Target, a DUF4326 domain-containing protein from Streptomyces: MVSPARIQRRRSRGWRAPRHSTYVGRPTRFGNPFHVVPAASQRGGPLDMWAVTYQGHTLGRWDNKTAARAEATDRYARWIREPEQADALRLFRALLHGRDLTCWCPLPANGQPDHCHAAVLLKLANQETTP

Starting design, a 94-residue minibinder: GRLKRLVKRIKEEFWGFFEEMEKLLAKKKKESAKKYKKLHIIDEVADDAFREAIDRGDFLAENGATPASIDILEKVAFGALEQAKKDVEAVLAQ

Folding the sequences together gives this model.
Amino acid sequence: MVSPARIQRRRSRGWRAPRHSTYVGRPTRFGNPFHVVPAASQRGGPLDMWAVTYQGHTLGRWDNKTAARAEATDRYARWIREPEQADALRLFRALLHGRDLTCWCPLPANGQPDHCHAAVLLKLANQETTP
Amino acid sequence: GRLKRLVKRIKEEFWGFFEEMEKLLAKKKKESAKKYKKLHIIDEVADDAFREAIDRGDFLAENGATPASIDILEKVAFGALEQAKKDVEAVLAQ
């Protein structure tokens, strides 16, 4: 049995999602509520940074997108485990178990962390010790 | 229908822009680290706008679109693309 994988959705011509995969980005119910958006280091200046936002509030800014995605992923991992999300997490586990998950985020280099909420969902939906 | 034609148009216009950006980024990588960095950020911003438009188009196709929702998708997508083109021109004029 091949373990479910995280797949990168591509912007290129002709790319198609694999059969039996589920897209888990926004605006689906699986989407990460911690948004990575372009930002300026100075008001009125060029968009040269990346912010992580939640419900319209800026939580911080980073000078590279990978760092911002790492923060958004870490926040998602904590957020999805909060008691307020228990019903949603239970539903997500049921719907995503055994499925490859697609998202736009770049796949990591070998041995590096996958800075994508889909990696969090992949682990949570396929944990063998789940009650 | 109208939504399907709009999404096709969005794809074609953004693909054209990305193909030109790929050439421009390759050229500036050797010529100017400063311009390369600025252009790379513009490419990433446009890429985000493209992805958001495609995902919104898929959502509307699955859940039903209204004329207003199609109008908003069109304005947001092409507004972002037009801004990206202006930003590229500004970098190249420096």

The site has two main parts: a positively charged loop carrying target Arg9, Arg11 and Arg13, and a surface where target Tyr23, Pro27, Pro38, Trp50 and Trp104 offer their rings alongside Arg26 and Lys65. The binder's first helix meets the loop, and its second reaches across both parts. All structures and changes in binding here are computed, not measured.

## Candidate 1

What does R51H do in the binder's second helix?

Prediction: Predicted affinity increases greatly. Binder Arg51 rests against target Trp104 but brings a positive charge close to target Lys65. Histidine keeps the tryptophan contact and is mostly neutral, so it probably relieves that repulsion. R51H is carried forward.

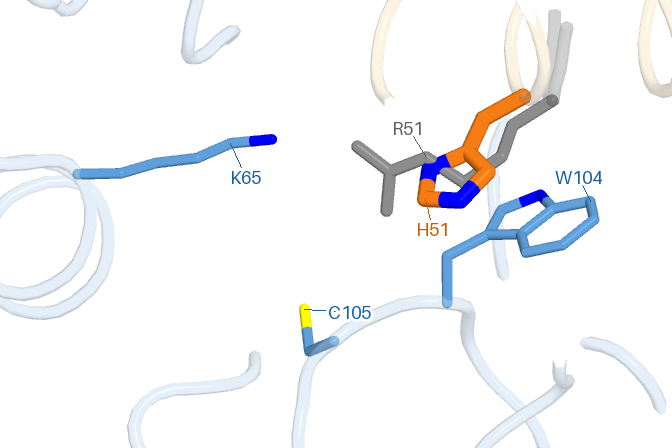
R51H near target Lys65, Trp104 and Cys105, with the old side chain gray, the new one orange and target residues blue. Here and below, any dashes link polar atoms that lie close in one sampled model; some don't hold up in repeat predictions, and the text doesn't count them.

## Candidate 2

How does W15Y+E19D+I54A compare with the best design so far?

Prediction: There is a large predicted loss. Before the change, binder Trp15 hydrogen-bonds to the backbone of target Arg11, binder Glu19 pairs with target Arg13, and binder Ile54 touches target Trp104. All three side chains shrink, but the candidate cannot be placed reliably and no single substitution can be blamed.

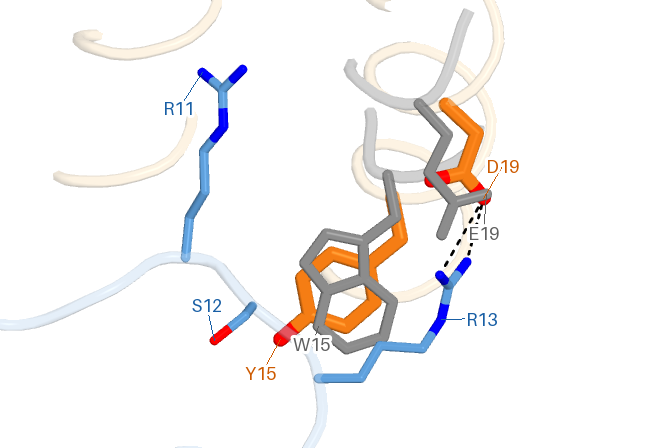
W15Y+E19D beside target Arg11, Ser12 and Arg13.

## Candidate 3

What follows from D47V in the second helix?

Prediction: The predicted effect is strongly negative. Binder Asp47 forms a salt bridge with target Arg11, which nonpolar valine cannot do. No dependable complex emerges, suggesting that this charge pair helps anchor the binder.

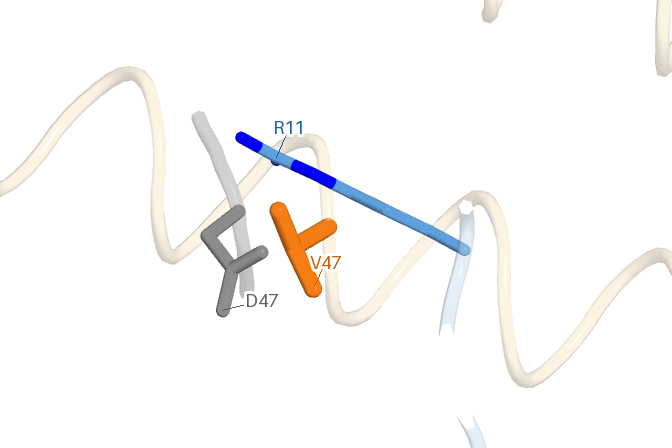
D47V with target Arg11.

## Candidate 4

How does F18Q, in the first helix, affect binding?

Prediction: It is predicted to impair binding severely. Binder Phe18 lies against target Arg11, and aromatic faces suit arginine's flat, charged end. Glutamine probably offers poorer support, though its position against the target is uncertain.

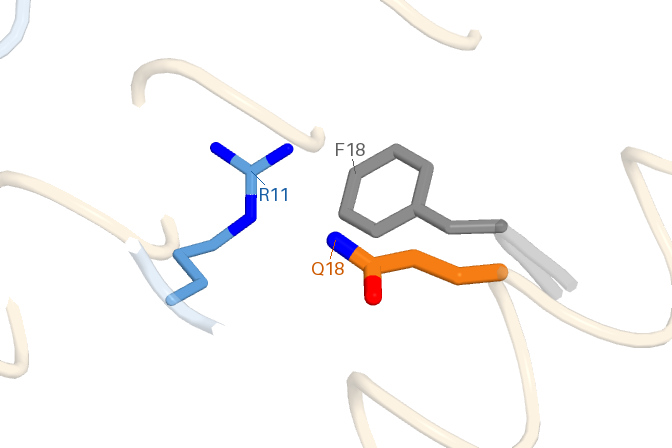
F18Q next to target Arg11.

## Candidate 5

What happens with W15A+D48S+F59L?

Prediction: Predicted affinity decreases sharply. Binder Ala15 lacks tryptophan's hydrogen bond to the backbone of target Arg11. Binder Ser48 only grazes target Trp50 and Lys65, where aspartate provides packing and a salt bridge. Binder Leu59 still meets target Pro27, so the first two substitutions are the likelier causes.

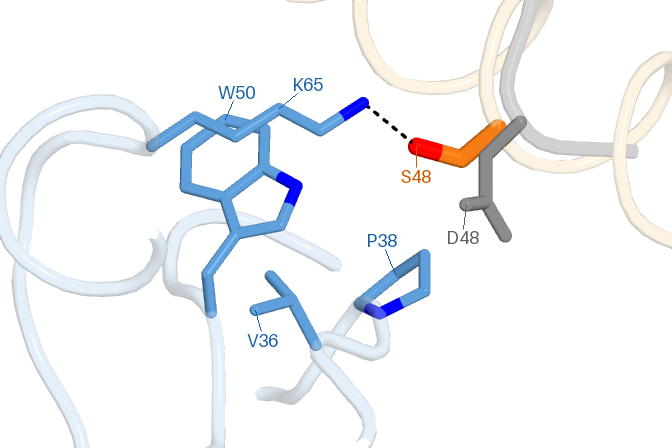
D48S among target Val36, Pro38, Trp50 and Lys65.

## Candidate 6

What is the effect of I54A+E82K?

Prediction: The pair brings a large predicted loss. Shortening binder Ile54 removes its contact with target Trp104, and some packing around target Pro38 and Trp50 also disappears. Binder position 82, in the third helix, has no lasting contact either way. Lost packing is a plausible cause, but the charge reversal may contribute.

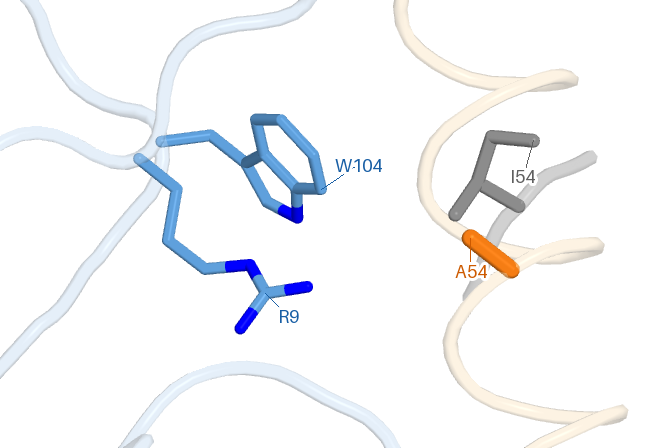
I54A with target Arg9 and Trp104.

## Candidate 7

How does the binder fare with E19L+E44N?

Prediction: These substitutions are predicted to impair binding greatly. Binder Leu19 gives up the salt bridge to target Arg13. Binder Asn44 still touches target Trp50 but loses glutamate's hydrogen bond to it. Either loss could matter, as could removing negative charge near this basic site.

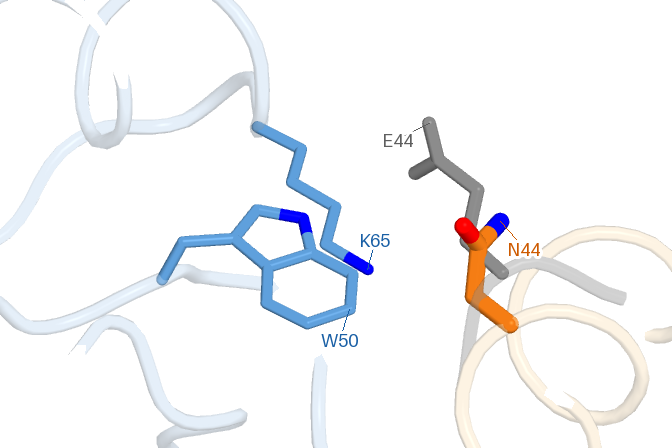
E44N beside target Trp50 and Lys65.

## Candidate 8

What does E22L do in the first helix?

Prediction: Predicted affinity decreases steeply. Binder Glu22 has no persistent partner on the target, and the leucine candidate has no trustworthy placement. The contacts do not explain this result.

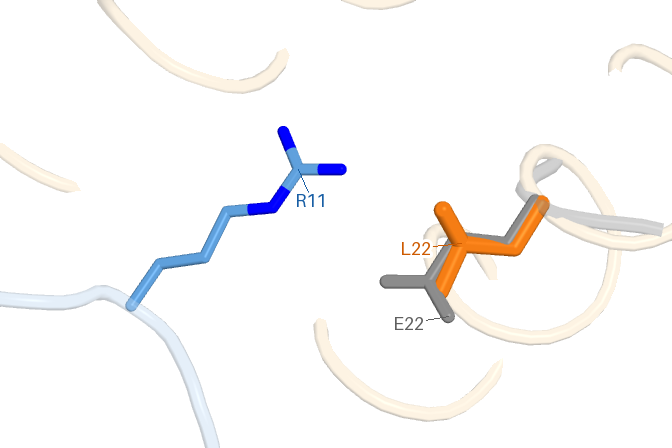
E22L near target Arg11, with the candidate laid onto the earlier design's pose.

## Candidate 9

What comes of E52R+F59E, both in the second helix?

Prediction: There is a predicted gain. Binder Arg52 trades glutamate's salt bridge with target Arg26 for a hydrogen bond to the backbone of target Val36. Binder Glu59 keeps phenylalanine's contact with target Pro27.

There are apparent costs: binder Arg52 sits near the like charge of target Arg26, and binder Asp48 loses its bridge to target Lys65. The new hydrogen bond or the acid at binder position 59 may outweigh them. Both substitutions join R51H in the best design so far.

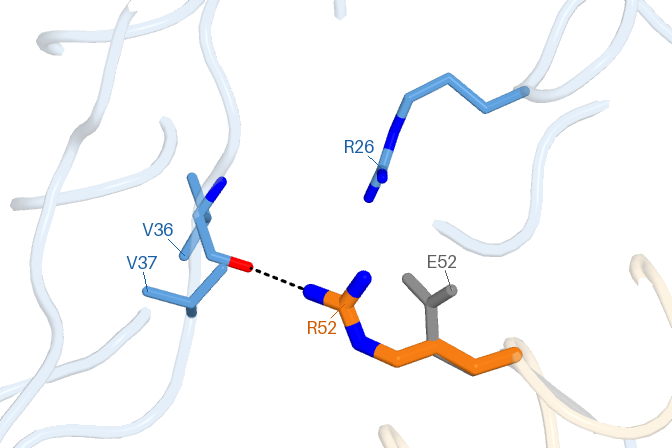
E52R with target Arg26, Val36 and Val37.

## Candidate 10

How does H51L change the picture?

Prediction: The predicted effect is strongly negative. Leucine touches target Trp104, as histidine does, but elsewhere binder Glu44 loses its hydrogen bond to target Trp50, binder Val45 leaves target Pro38, and binder Asp55 no longer pairs with target Arg9. Histidine's flat, polar ring may seat the helix in a way that neutrality alone cannot.

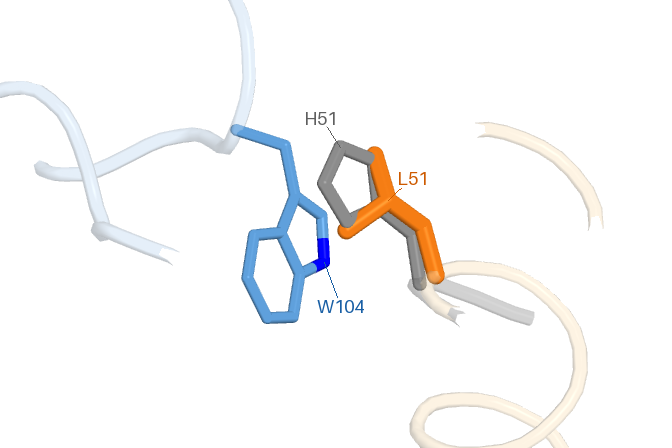
H51L against target Trp104.

## Candidate 11

What does the combination E19D+I41F+D55S do?

Prediction: It is predicted to improve binding. Binder Ile41 only brushes target Leu47 and Asp48, whereas the larger Phe41 lies along target Leu47, Asp48, Met49 and Trp50. Binder Asp19 preserves the bridge to target Arg13. Binder Ser55 loses the bridge to target Arg9 but keeps hydrogen bonds to target Tyr23 and Trp104, and binder Asp48 pairs with target Lys65 again.

The broader packing is a plausible source of the gain, though no substitution is isolated. All three are carried forward.

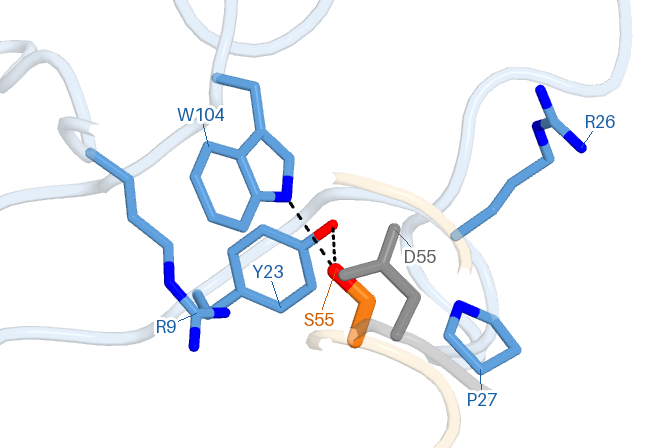
D55S among target Arg9, Tyr23, Arg26, Pro27 and Trp104.

## Candidate 12

What happens with V76A in the third helix?

Prediction: Predicted affinity is about unchanged. Neither valine nor alanine makes lasting contact with the target, which fits a position away from the interface. The binder keeps Val76.

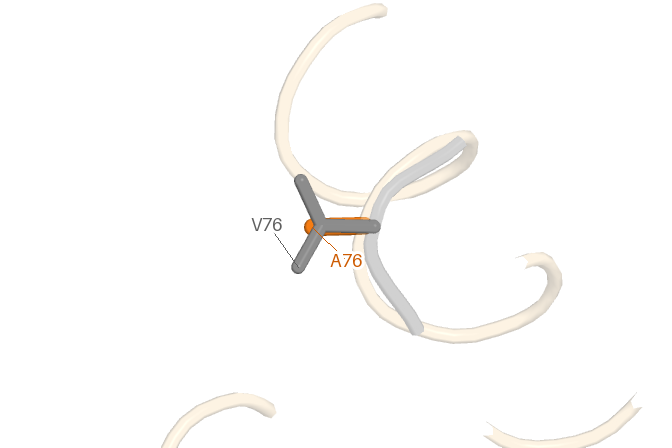
V76A, with no target residue close enough to draw.

## Candidate 13

How does F41Y+F50Y, which adds a hydroxyl to each ring, affect binding?

Prediction: The result is a large predicted loss. Binder Tyr41 meets target Pro27 instead of the stretch from Leu47 to Trp50. Binder Tyr50 loses phenylalanine's contact with target Arg11 and only skims target Arg13. One or both hydroxyls may fit poorly where the nonpolar rings sit.

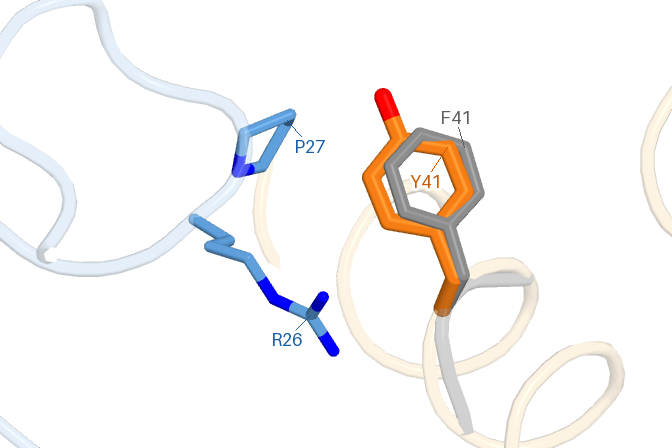
F41Y near target Arg26 and Pro27, with the old binder laid onto the new pose.

## Candidate 14

What is the effect of F41L+I54L?

Prediction: Predicted affinity decreases greatly, and the binder sits differently. Its Leu41 leaves the target's Leu47 to Trp50 stretch and just reaches target Arg26, while binder position 54 moves from target Trp104 to Arg16. Both side chains remain hydrophobic, so shape seems to matter at one or both positions.

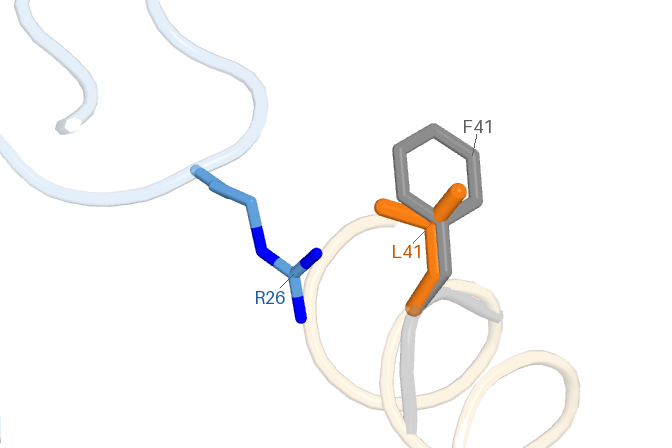
F41L near target Arg26, with the old binder superimposed on the new pose.

## Candidate 15

How does F18E+E44I+H51Y fare?

Prediction: The predicted effect is heavily negative, with no reliable arrangement of the complex. The substitutions remove the ring beside target Arg11, remove the hydrogen-bond partner of target Trp50 and enlarge the ring against target Trp104. Candidate 4 makes the loss of binder Phe18 a suspect, but all three may contribute.

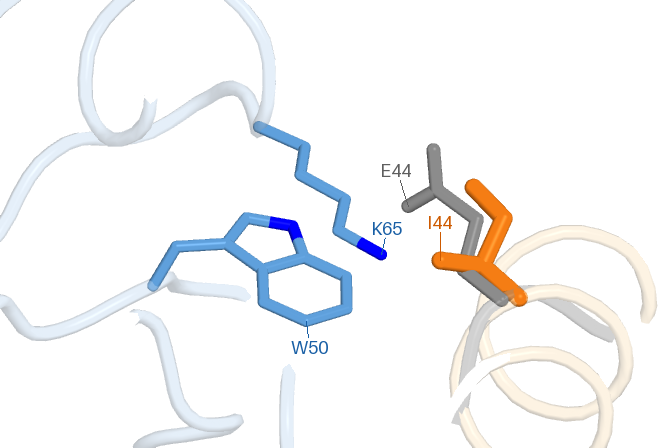
E44I with target Trp50 and Lys65.

## Candidate 16

What does F41M do on its own?

Prediction: The predicted effect is roughly neutral. Methionine covers the same target residues as phenylalanine, Leu47 through Trp50, suggesting that a long, flexible hydrophobic chain can stand in for the ring. The best design so far retains Phe41.

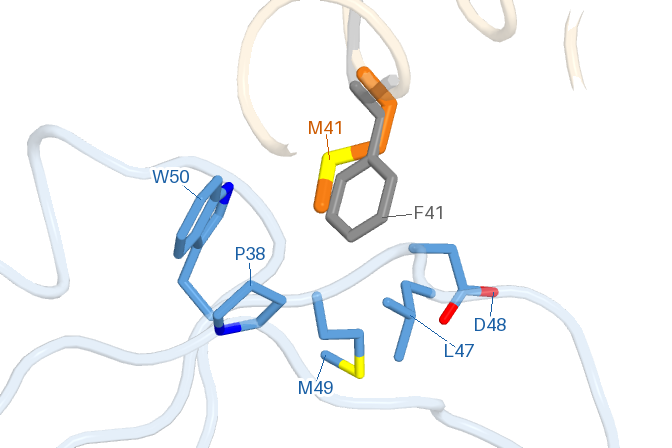
F41M beside target Pro38, Leu47, Asp48, Met49 and Trp50.

## Candidate 17

What follows from D43N+E59S?

Prediction: There is no clear predicted gain or loss. Binder position 43 goes from a salt bridge with target Arg11 to a faint contact, and binder Ser59 scarcely reaches target Pro27. These interactions appear dispensable, the first perhaps because binder Asp47 still pairs with that arginine. Neither substitution is kept.

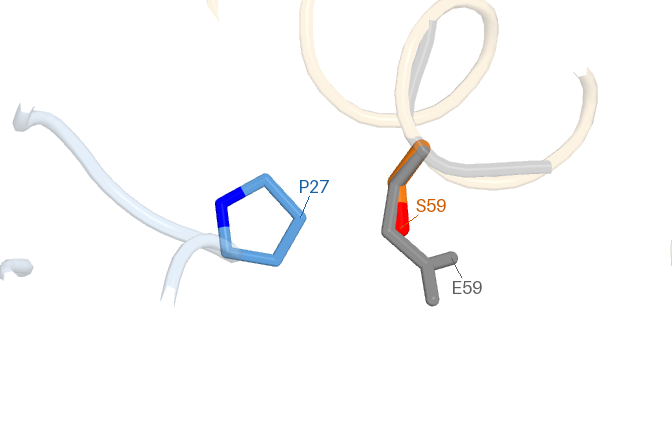
E59S next to target Pro27.

## Candidate 18

How does S55W affect binding?

Prediction: It is predicted to impair binding severely. Binder Ser55 hydrogen-bonds to target Tyr23 and Trp104, whereas tryptophan loses those bonds and leans on target Arg26 and Pro27. The bridge from binder Asp48 to target Lys65 also breaks. The bulky ring probably cannot fit where the small polar group does.

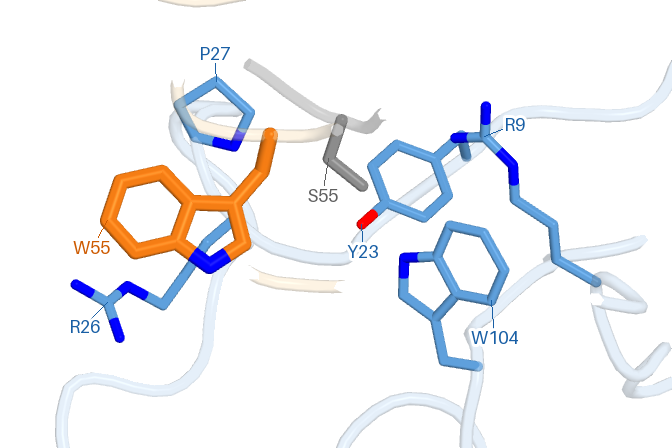
S55W among target Arg9, Tyr23, Arg26, Pro27 and Trp104.

## The resulting design

Candidate 11 is the best overall, with a large predicted gain over the start from E19D+I41F+R51H+E52R+D55S+F59E.

Its sequence: GRLKRLVKRIKEEFWGFFDEMEKLLAKKKKESAKKYKKLHFIDEVADDAFHRAISRGDELAENGATPASIDILEKVAFGALEQAKKDVEAVLAQ

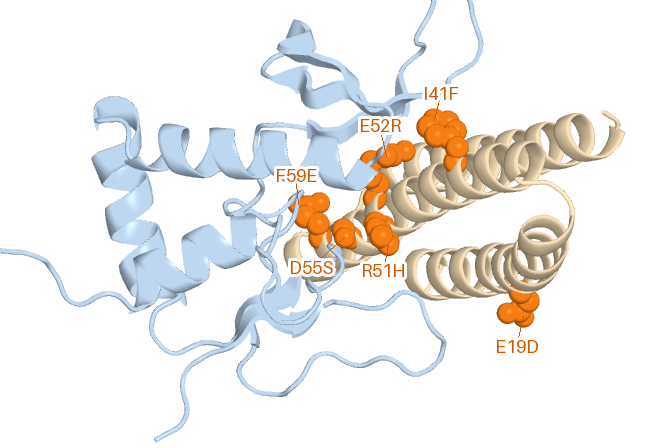
The whole final complex, with the target pale blue, the binder pale orange and side chains that differ from the start as orange spheres.

## What this target wants

At the target's arginine loop, the predictions favor aromatic rings together with acids. The clearest cases are binder Phe18 and Asp47, both at target Arg11. Binder Trp15, Phe50 and an acid at position 19 also appear useful, though their evidence comes from combined substitutions.

Along the binder's second helix, they favor phenylalanine or methionine at 41, histidine at 51 and a small hydrogen-bonding side chain at 55. Less directly, they support binder Glu44 and Asp48 near target Trp50 and Lys65, binder Ile54 against target Trp104, and binder Arg52, introduced together with Glu59. Binder positions 43, 59 and 76 show some tolerance.

The predictions argue against arginine or leucine at binder position 51, tryptophan at 55, leucine at 22 and paired tyrosines at 41 and 50, and against removing either the ring at 18 or the acid at 47.